Designing a minibinder against CheD

The binder covers a stretch of exposed strands and neighboring loops on CheD, a probable chemoreceptor glutamine deamidase from Rhodobacterales. It has 69 residues and meets this surface mainly through its second and third helices.

Target sequence: MSQPENIIHIIQGQFHVSNRPGDVLATVLGSCVAACLYDPENKVGGMNHFLLPGSDPNAGSNVKYGAHSMEMLINTLIRKGAMRNRIEAQLFGGGNVVKGISRIGESNASFARKFVMDEGLKLTKTDLGGKTGRRVRFNCTTGFAKVQVFNVVEEQPQRPTRPAARPTKPVGEVELF

Starting binder: MSPNLKRFLAKMRENLKGYGLTDEQREDVIRAGPAMFRLFMADAPEGAEFPDSAIYSITRELAVEAESQ

Modelled complex:
């Protein structure tokens, strides 16, 4: 029997952690990344939603902002009984949803992957990149994440660009409208 | 267009004035707005008004992407 859902919206700069059955964290992502972290033994989970503040993902300030967001989420999980060596991570977002070419989504996604690897967290699922927006729902006590991927220009393309038969890149330019 | 979406887009335009975007970049951001609105409202209670804090958050995310191009 499923629990009644209590939907808690997470926007940029926020995070939430819960061990209450039925708590579902929901967020909408363009170029931002959401990390969903879960301890399957203690049945506690949480989600953040962050965006690196600058265009240079390797700038010290961007690393500092991203690390702080992730550390706040991890520390709150631990305060609610999670063990660092049991935390599973799922990463979503890092898309490119405004017309044009941007590296911000890629930078956010790369930071998140590296952080999870460097911290020794078990990465169990990703859905990152592309010319798409995403809606993510995360059940805090089961660790289940549901992801819906959308083309924010009112279509869901099969890819951001048409696959090239030969050569492997499109002749001319890459466009998404 | 629904009144809620009209309000969202109007506030997005107002919020975008704080960014160093060209006219073209600003319109590109606005064009992405309706899809982001629908994604967010899919989890909102029926009849809920779109929160201003969420409009600001979405606007900033899209503006930063546009500015980085």
């Amino acid at each position: 029997m499923s629990q009644p859902e209590n939907i808690i919206h997470i926007i940029q700069g926020q995070f939430h952690v819960s061990n209450r059955p039925g708590d579902v964290l929901a967020t909408v992502l363009g170029s931002c990344v959401a990390a969903c972290l879960y301890d399957p033994e203690n049945k506690v989970g949480g989600m953040n939603h962050f965006l690196l503040p600058g265009s240079d993902p390797n700038a010290g300030s961007n690393v500092k902002y991203g690390a702080h967001s992730m550390e706040m989420l991890i520390n709150t999980l631990i305060r609610k009984g999670a063990m660092r060596n049991r935390i599973e991570a799922q990463l979503f977002g890092g898309g490119n949803v405004v017309k044009g070419i941007s590296r911000i989504g890629e930078s956010n996604a790369s930071f998140a992957r590296k952080f999870v690897m460097d911290e020794g967290l078990k990465l169990t699922k990703t859905d990152l990149g592309g010319k798409t927006g995403r809606r993510v729902r995360f059940n805090c006590t089961t660790g289940f994440a549901k992801v819906q991927v959308f083309n924010v220009v009112e279509e869901q393309p099969q890819r951001p660009t048409r696959p090239a038969a030969r050569p492997t890149k499109p002749v001319g330019e890459v466009e998404l409208f | 267009m629904s009144p809620n979406l009209k309000r969202f887009l109007a506030k997005m335009r107002e919020n975008l004035k704080g960014y160093g975007l060209t006219d073209e970049q600003r319109e590109d951001v606005i064009r992405a707005g309706p899809a982001m609105f629908r994604l967010f409202m899919a989890d909102a209670p029926e009849g809920a008004e779109f929160p201003d804090s969420a409009i600001y958050s979405i606007t900033r995310e899209l503006a930063v992407e546009a500015e980085s191009q």

All structures and binding effects here are computed predictions, not measurements. Each round mutates the template, meaning the best binder so far, and is compared with it.

Problem: Binder V64, in helix 3, rests against target L51 and I104. What does V64W do?

Solution: Predicted binding is about unchanged, so the template stays. The pose shifts, and tryptophan touches target L51 and N62 but not I104, apparently trading one contact for another.

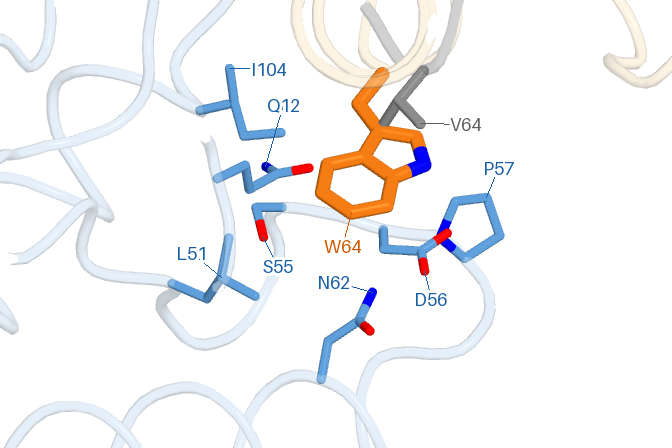
V64W near target L51, N62 and I104, with the old side chain gray, the new one orange and target residues blue. Only one of the repeated predictions is pictured each time, with dashes for its possible hydrogen bonds; the text follows the consensus of the predictions, so the two can differ.

Problem: Binder A32, in helix 2, only grazes target V97 and V152. How does A32T fare?

Solution: Predicted binding is much weaker. Threonine reaches target V98, but binder V64 loses target I104, suggesting that the added bulk unsettles helix 3.

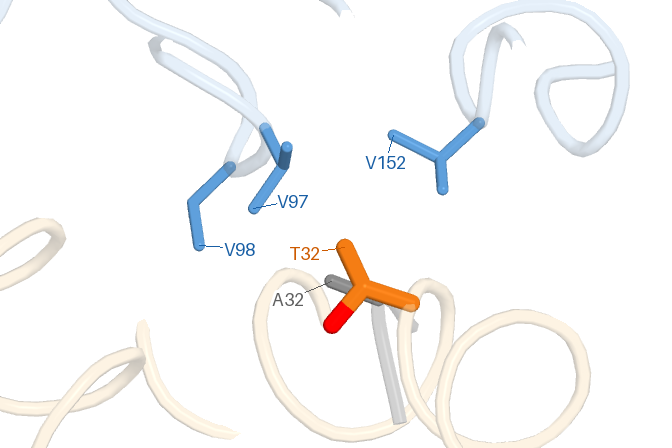
A32T beside target V97, V98 and V152.

Problem: Binder S57, in helix 3, touches target I11 and hydrogen-bonds to the target's Q12 backbone. What follows from S57E?

Solution: Predicted binding is reduced. Glutamate keeps the I11 contact but loses the bond, probably because it is too long and lacks serine's hydroxyl donor.

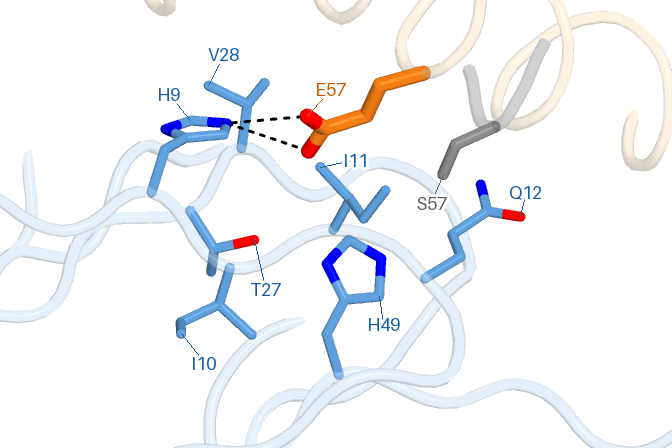
S57E near target I11 and Q12.

Problem: Binder D43, in helix 2, forms salt bridges with target R135 and R137, touches A26 and bonds through its backbone to H9. Binder R60, in helix 3, hydrogen-bonds to target Q12. What about D43E+R60W?

Solution: The predicted effect is negative. Glutamate keeps the salt bridges but leaves H9 and A26, while tryptophan lies against target Q12 and L51 without the hydrogen bond. Either mutation could be responsible.

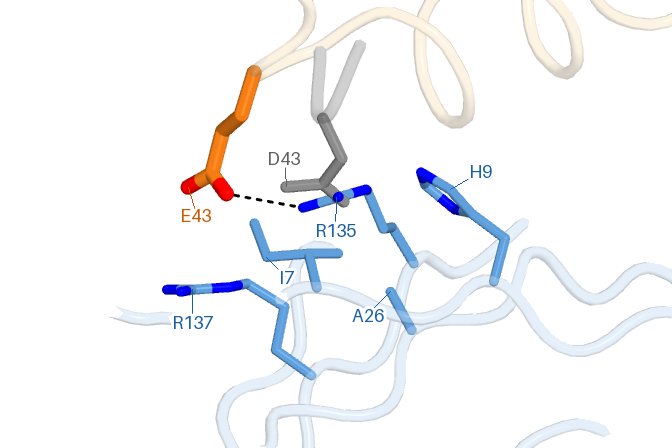
D43E with target H9, A26, R135 and R137.

Problem: What happens when D43S replaces that same aspartate, the partner of target R135 and R137?

Solution: Predicted binding is greatly reduced. Serine scarcely reaches the target and the salt bridges vanish, so this arginine pair likely needs an opposing charge.

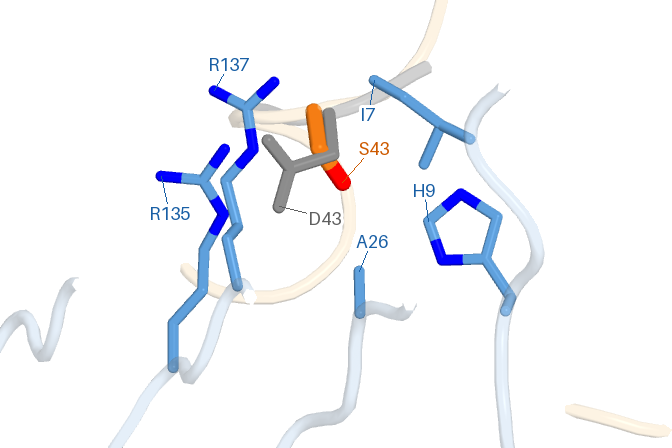
D43S with target H9, A26, R135 and R137.

Problem: Binder E61, in helix 3, hydrogen-bonds to the backbone of target G30, S31 and C32. What does E61Y bring?

Solution: Predicted binding is far weaker, and the variant cannot be placed reliably on the target. A bulky ring probably cannot mimic a carboxylate accepting bonds from a loop backbone.

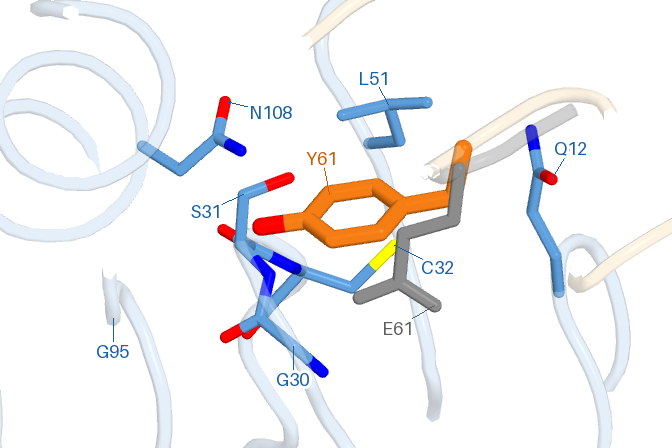
E61Y, laid onto the template's pose, near target G30, S31 and C32.

Problem: Binder E65, in helix 3, lies along target N96, V97 and V98, bonding to the backbone of both valines. How does E65M compare?

Solution: The predicted effect is strongly negative. Methionine keeps those neighbors and adds target S31, but forms no hydrogen bonds. A wholly nonpolar side chain may suit this pocket of polar groups poorly.

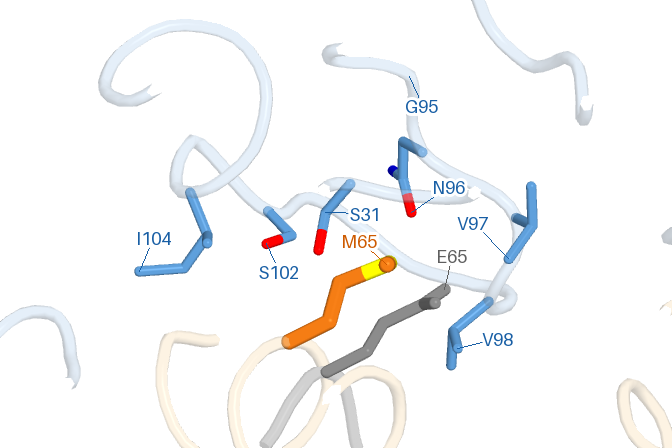
E65M among target S31, N96, V97 and V98.

Problem: In binder helix 3, A54 brushes target I11 and L62 leans on target V98. What comes of A54L+L62T?

Solution: Predicted binding is much reduced. The new leucine meets target H9 and I11, while threonine hardly reaches V98. Lost hydrophobic contact at 62 may matter, but crowding at 54 is also possible.

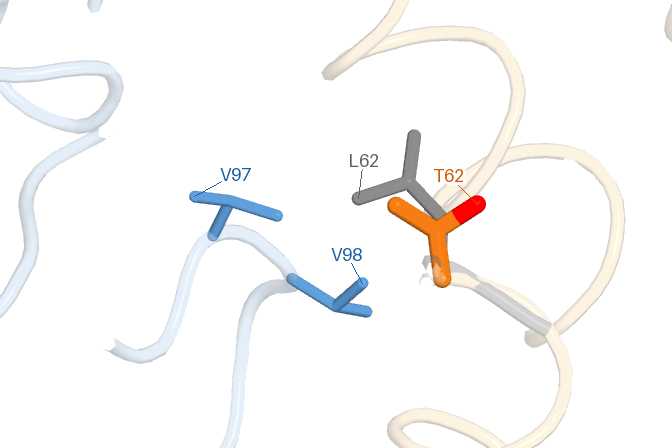
L62T near target V97 and V98, with the old binder laid onto the new pose.

Problem: Binder L39, in helix 2, sits on target V28, G133, R135 and F150, and binder E61 bonds to the target's G30 loop. What does L39I+E61M do?

Solution: Predicted binding is weaker. Isoleucine keeps all but G133, and methionine touches target L29, G30 and C32 without hydrogen bonds. Those missing bonds are a plausible cause, though neither mutation is tested alone.

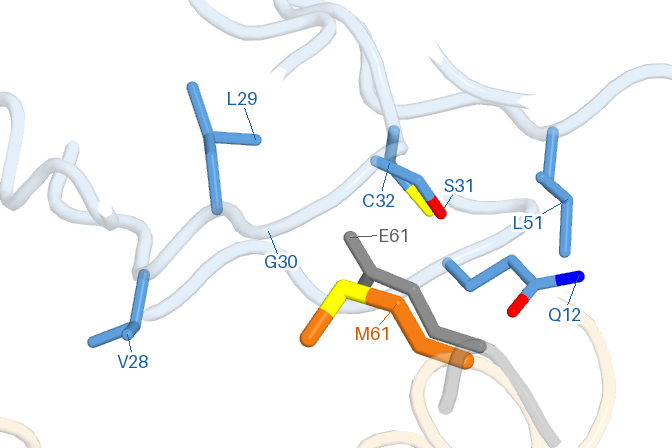
E61M beside target L29, G30 and C32.

Problem: Binder S68, late in helix 3, hydrogen-bonds to target S102 and touches I104. What is the effect of S68V?

Solution: Predicted binding is sharply reduced. Valine makes only glancing contact, and binder Q69 loses its bond to the target's K99 backbone. The hydroxyl probably helps secure this end of the helix.

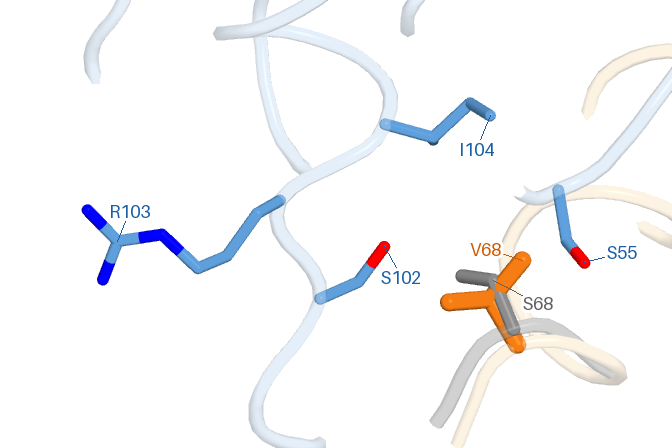
S68V near target S102 and I104.

Problem: Binder D28, in helix 2, touches target K99, and binder V64 touches target L51 and I104. How does D28N+V64I fare?

Solution: Predicted binding is improved, and this becomes the template. Both residues keep the same partners, so the contacts offer no clear explanation. Isoleucine may fill the hydrophobic patch better, but the credit cannot be divided.

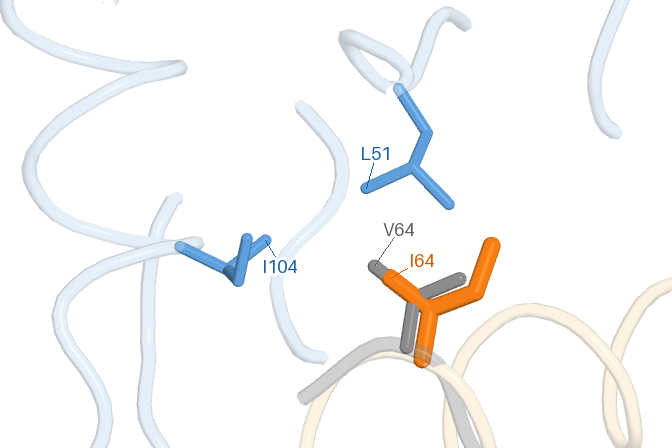
V64I with target L51 and I104.

Problem: Binder P34, in helix 2, has no lasting contact with the target. What does P34A do?

Solution: The predicted effect is negative. Alanine makes no steady contact either, and contacts shift elsewhere, with binder A42 leaving target R135. Proline may help shape the helix.

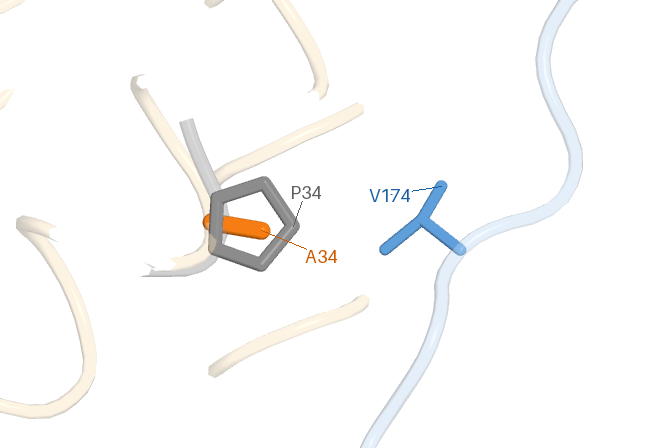
P34A with target V174.

Problem: Binder M1 has no regular target partner. Binder Q69, at the other terminus, bonds to the backbone of target V98 and K99 and touches G100, I101 and S102. What about M1H+Q69F?

Solution: Predicted binding is much weaker. Histidine also finds no steady partner, and phenylalanine keeps only G100 and I101. The lost hydrogen bonds are the likelier cause, though Q69F is not isolated.

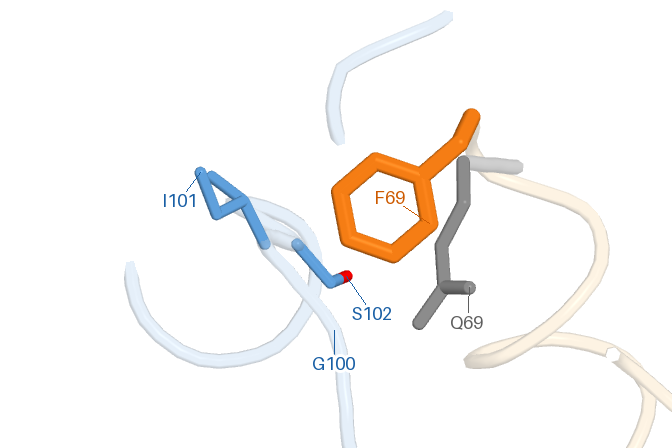
Q69F near target G100, I101 and S102, with the old binder laid onto the new pose.

Problem: Binder A54 skims target I11, and binder E65 bonds to the target's V97 and V98 backbone. What follows from A54G+E65Q?

Solution: The predicted effect is strongly negative. Yet glycine still skims I11, and glutamine keeps those bonds while adding others to target G95 and N96. The contacts do not explain the result; glycine may destabilize the helix, or the lost charge may matter.

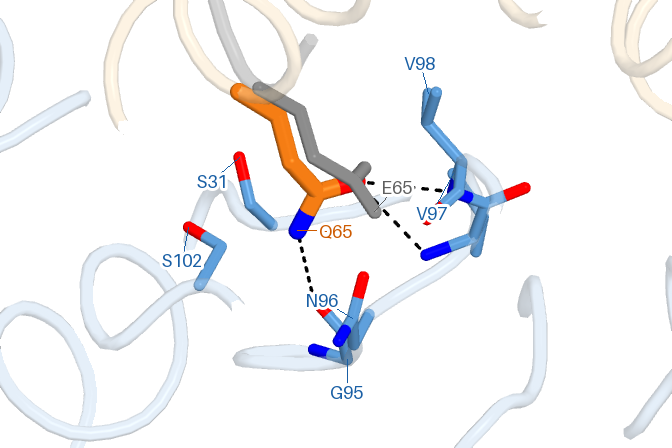
E65Q among target G95, N96, V97 and V98.

Problem: How does E65T alter the hold of binder E65 on target N96, V97 and V98?

Solution: Predicted binding is essentially unchanged, and the template stays. Threonine gives up the backbone bonds but touches target V98 and hydrogen-bonds to target S31. This substitute bond, which methionine lacks, may compensate, and charge appears dispensable here.

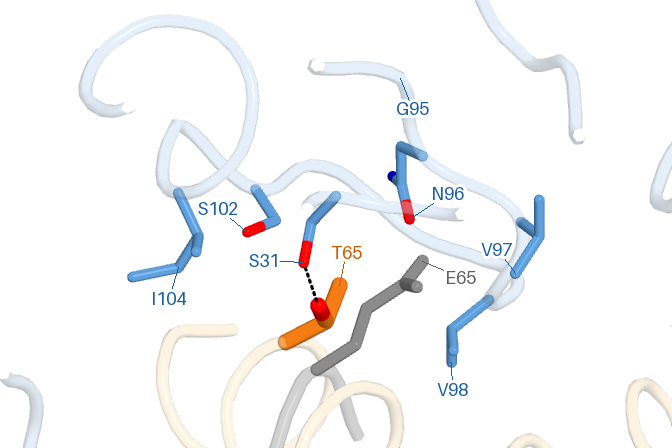
E65T near target S31 and V98.

Problem: In the current template, binder L39 contacts target V28, R135 and F150. What does L39M do?

Solution: Predicted binding is stronger, and the mutation joins the template. Methionine keeps those partners and reaches target Q148, while the backbone of binder F40 gains a bond to target H9. A longer, flexible side chain likely fits the strand surface better.

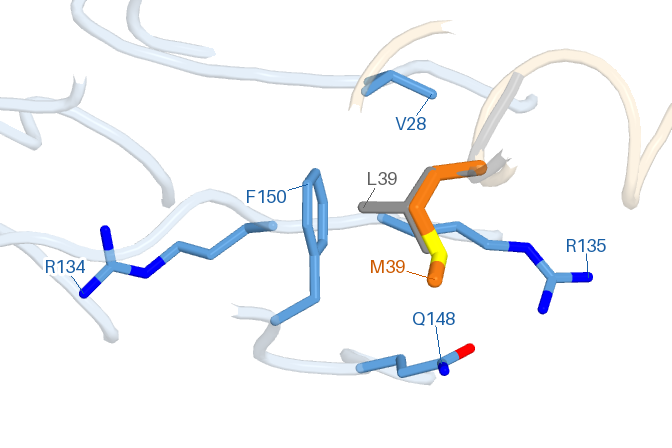
L39M with target V28, R135, Q148 and F150.

Problem: Binder L62 rests on target V98. What comes of L62W?

Solution: Predicted binding is greatly reduced. Tryptophan touches target V97 as well as V98, but binder V29, M36 and E61 lose contact with target V98, F150 and G30, respectively. The large ring probably displaces its neighbors.

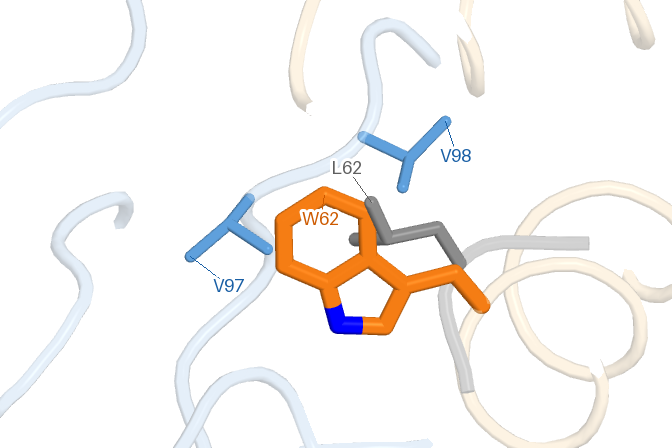
L62W beside target V97 and V98.

The best design carries D28N+L39M+V64I. Its modelled interface is confident, and its predicted binding is much stronger than that of the starting binder.

Final binder: MSPNLKRFLAKMRENLKGYGLTDEQRENVIRAGPAMFRMFMADAPEGAEFPDSAIYSITRELAIEAESQ

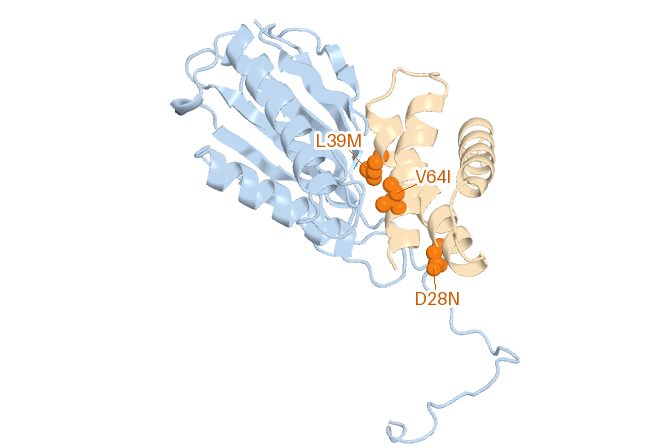
The final complex, with the target pale blue, the binder pale orange and the side chains that differ from the start as orange spheres.

On the target's strands, the predictions favor aspartate at binder position 43, facing target R135 and R137, and flexible methionine at 39, over target V28, Q148 and F150. They favor moderately sized hydrophobic residues at 62, against target V98, and at 64, against target L51 and I104. Isoleucine at 64 is supported only together with asparagine at 28.

Along the target's loops, the predictions favor hydrogen-bonding side chains on the binder: serine at 57 for target Q12, glutamate at 61 for target G30 to C32, glutamate or threonine at 65 near target S31 and V98, serine at 68 for target S102, and probably glutamine at 69. They argue against making these positions nonpolar, removing the charge at 43, adding bulk at 32 or 62, or replacing the proline at 34 with alanine.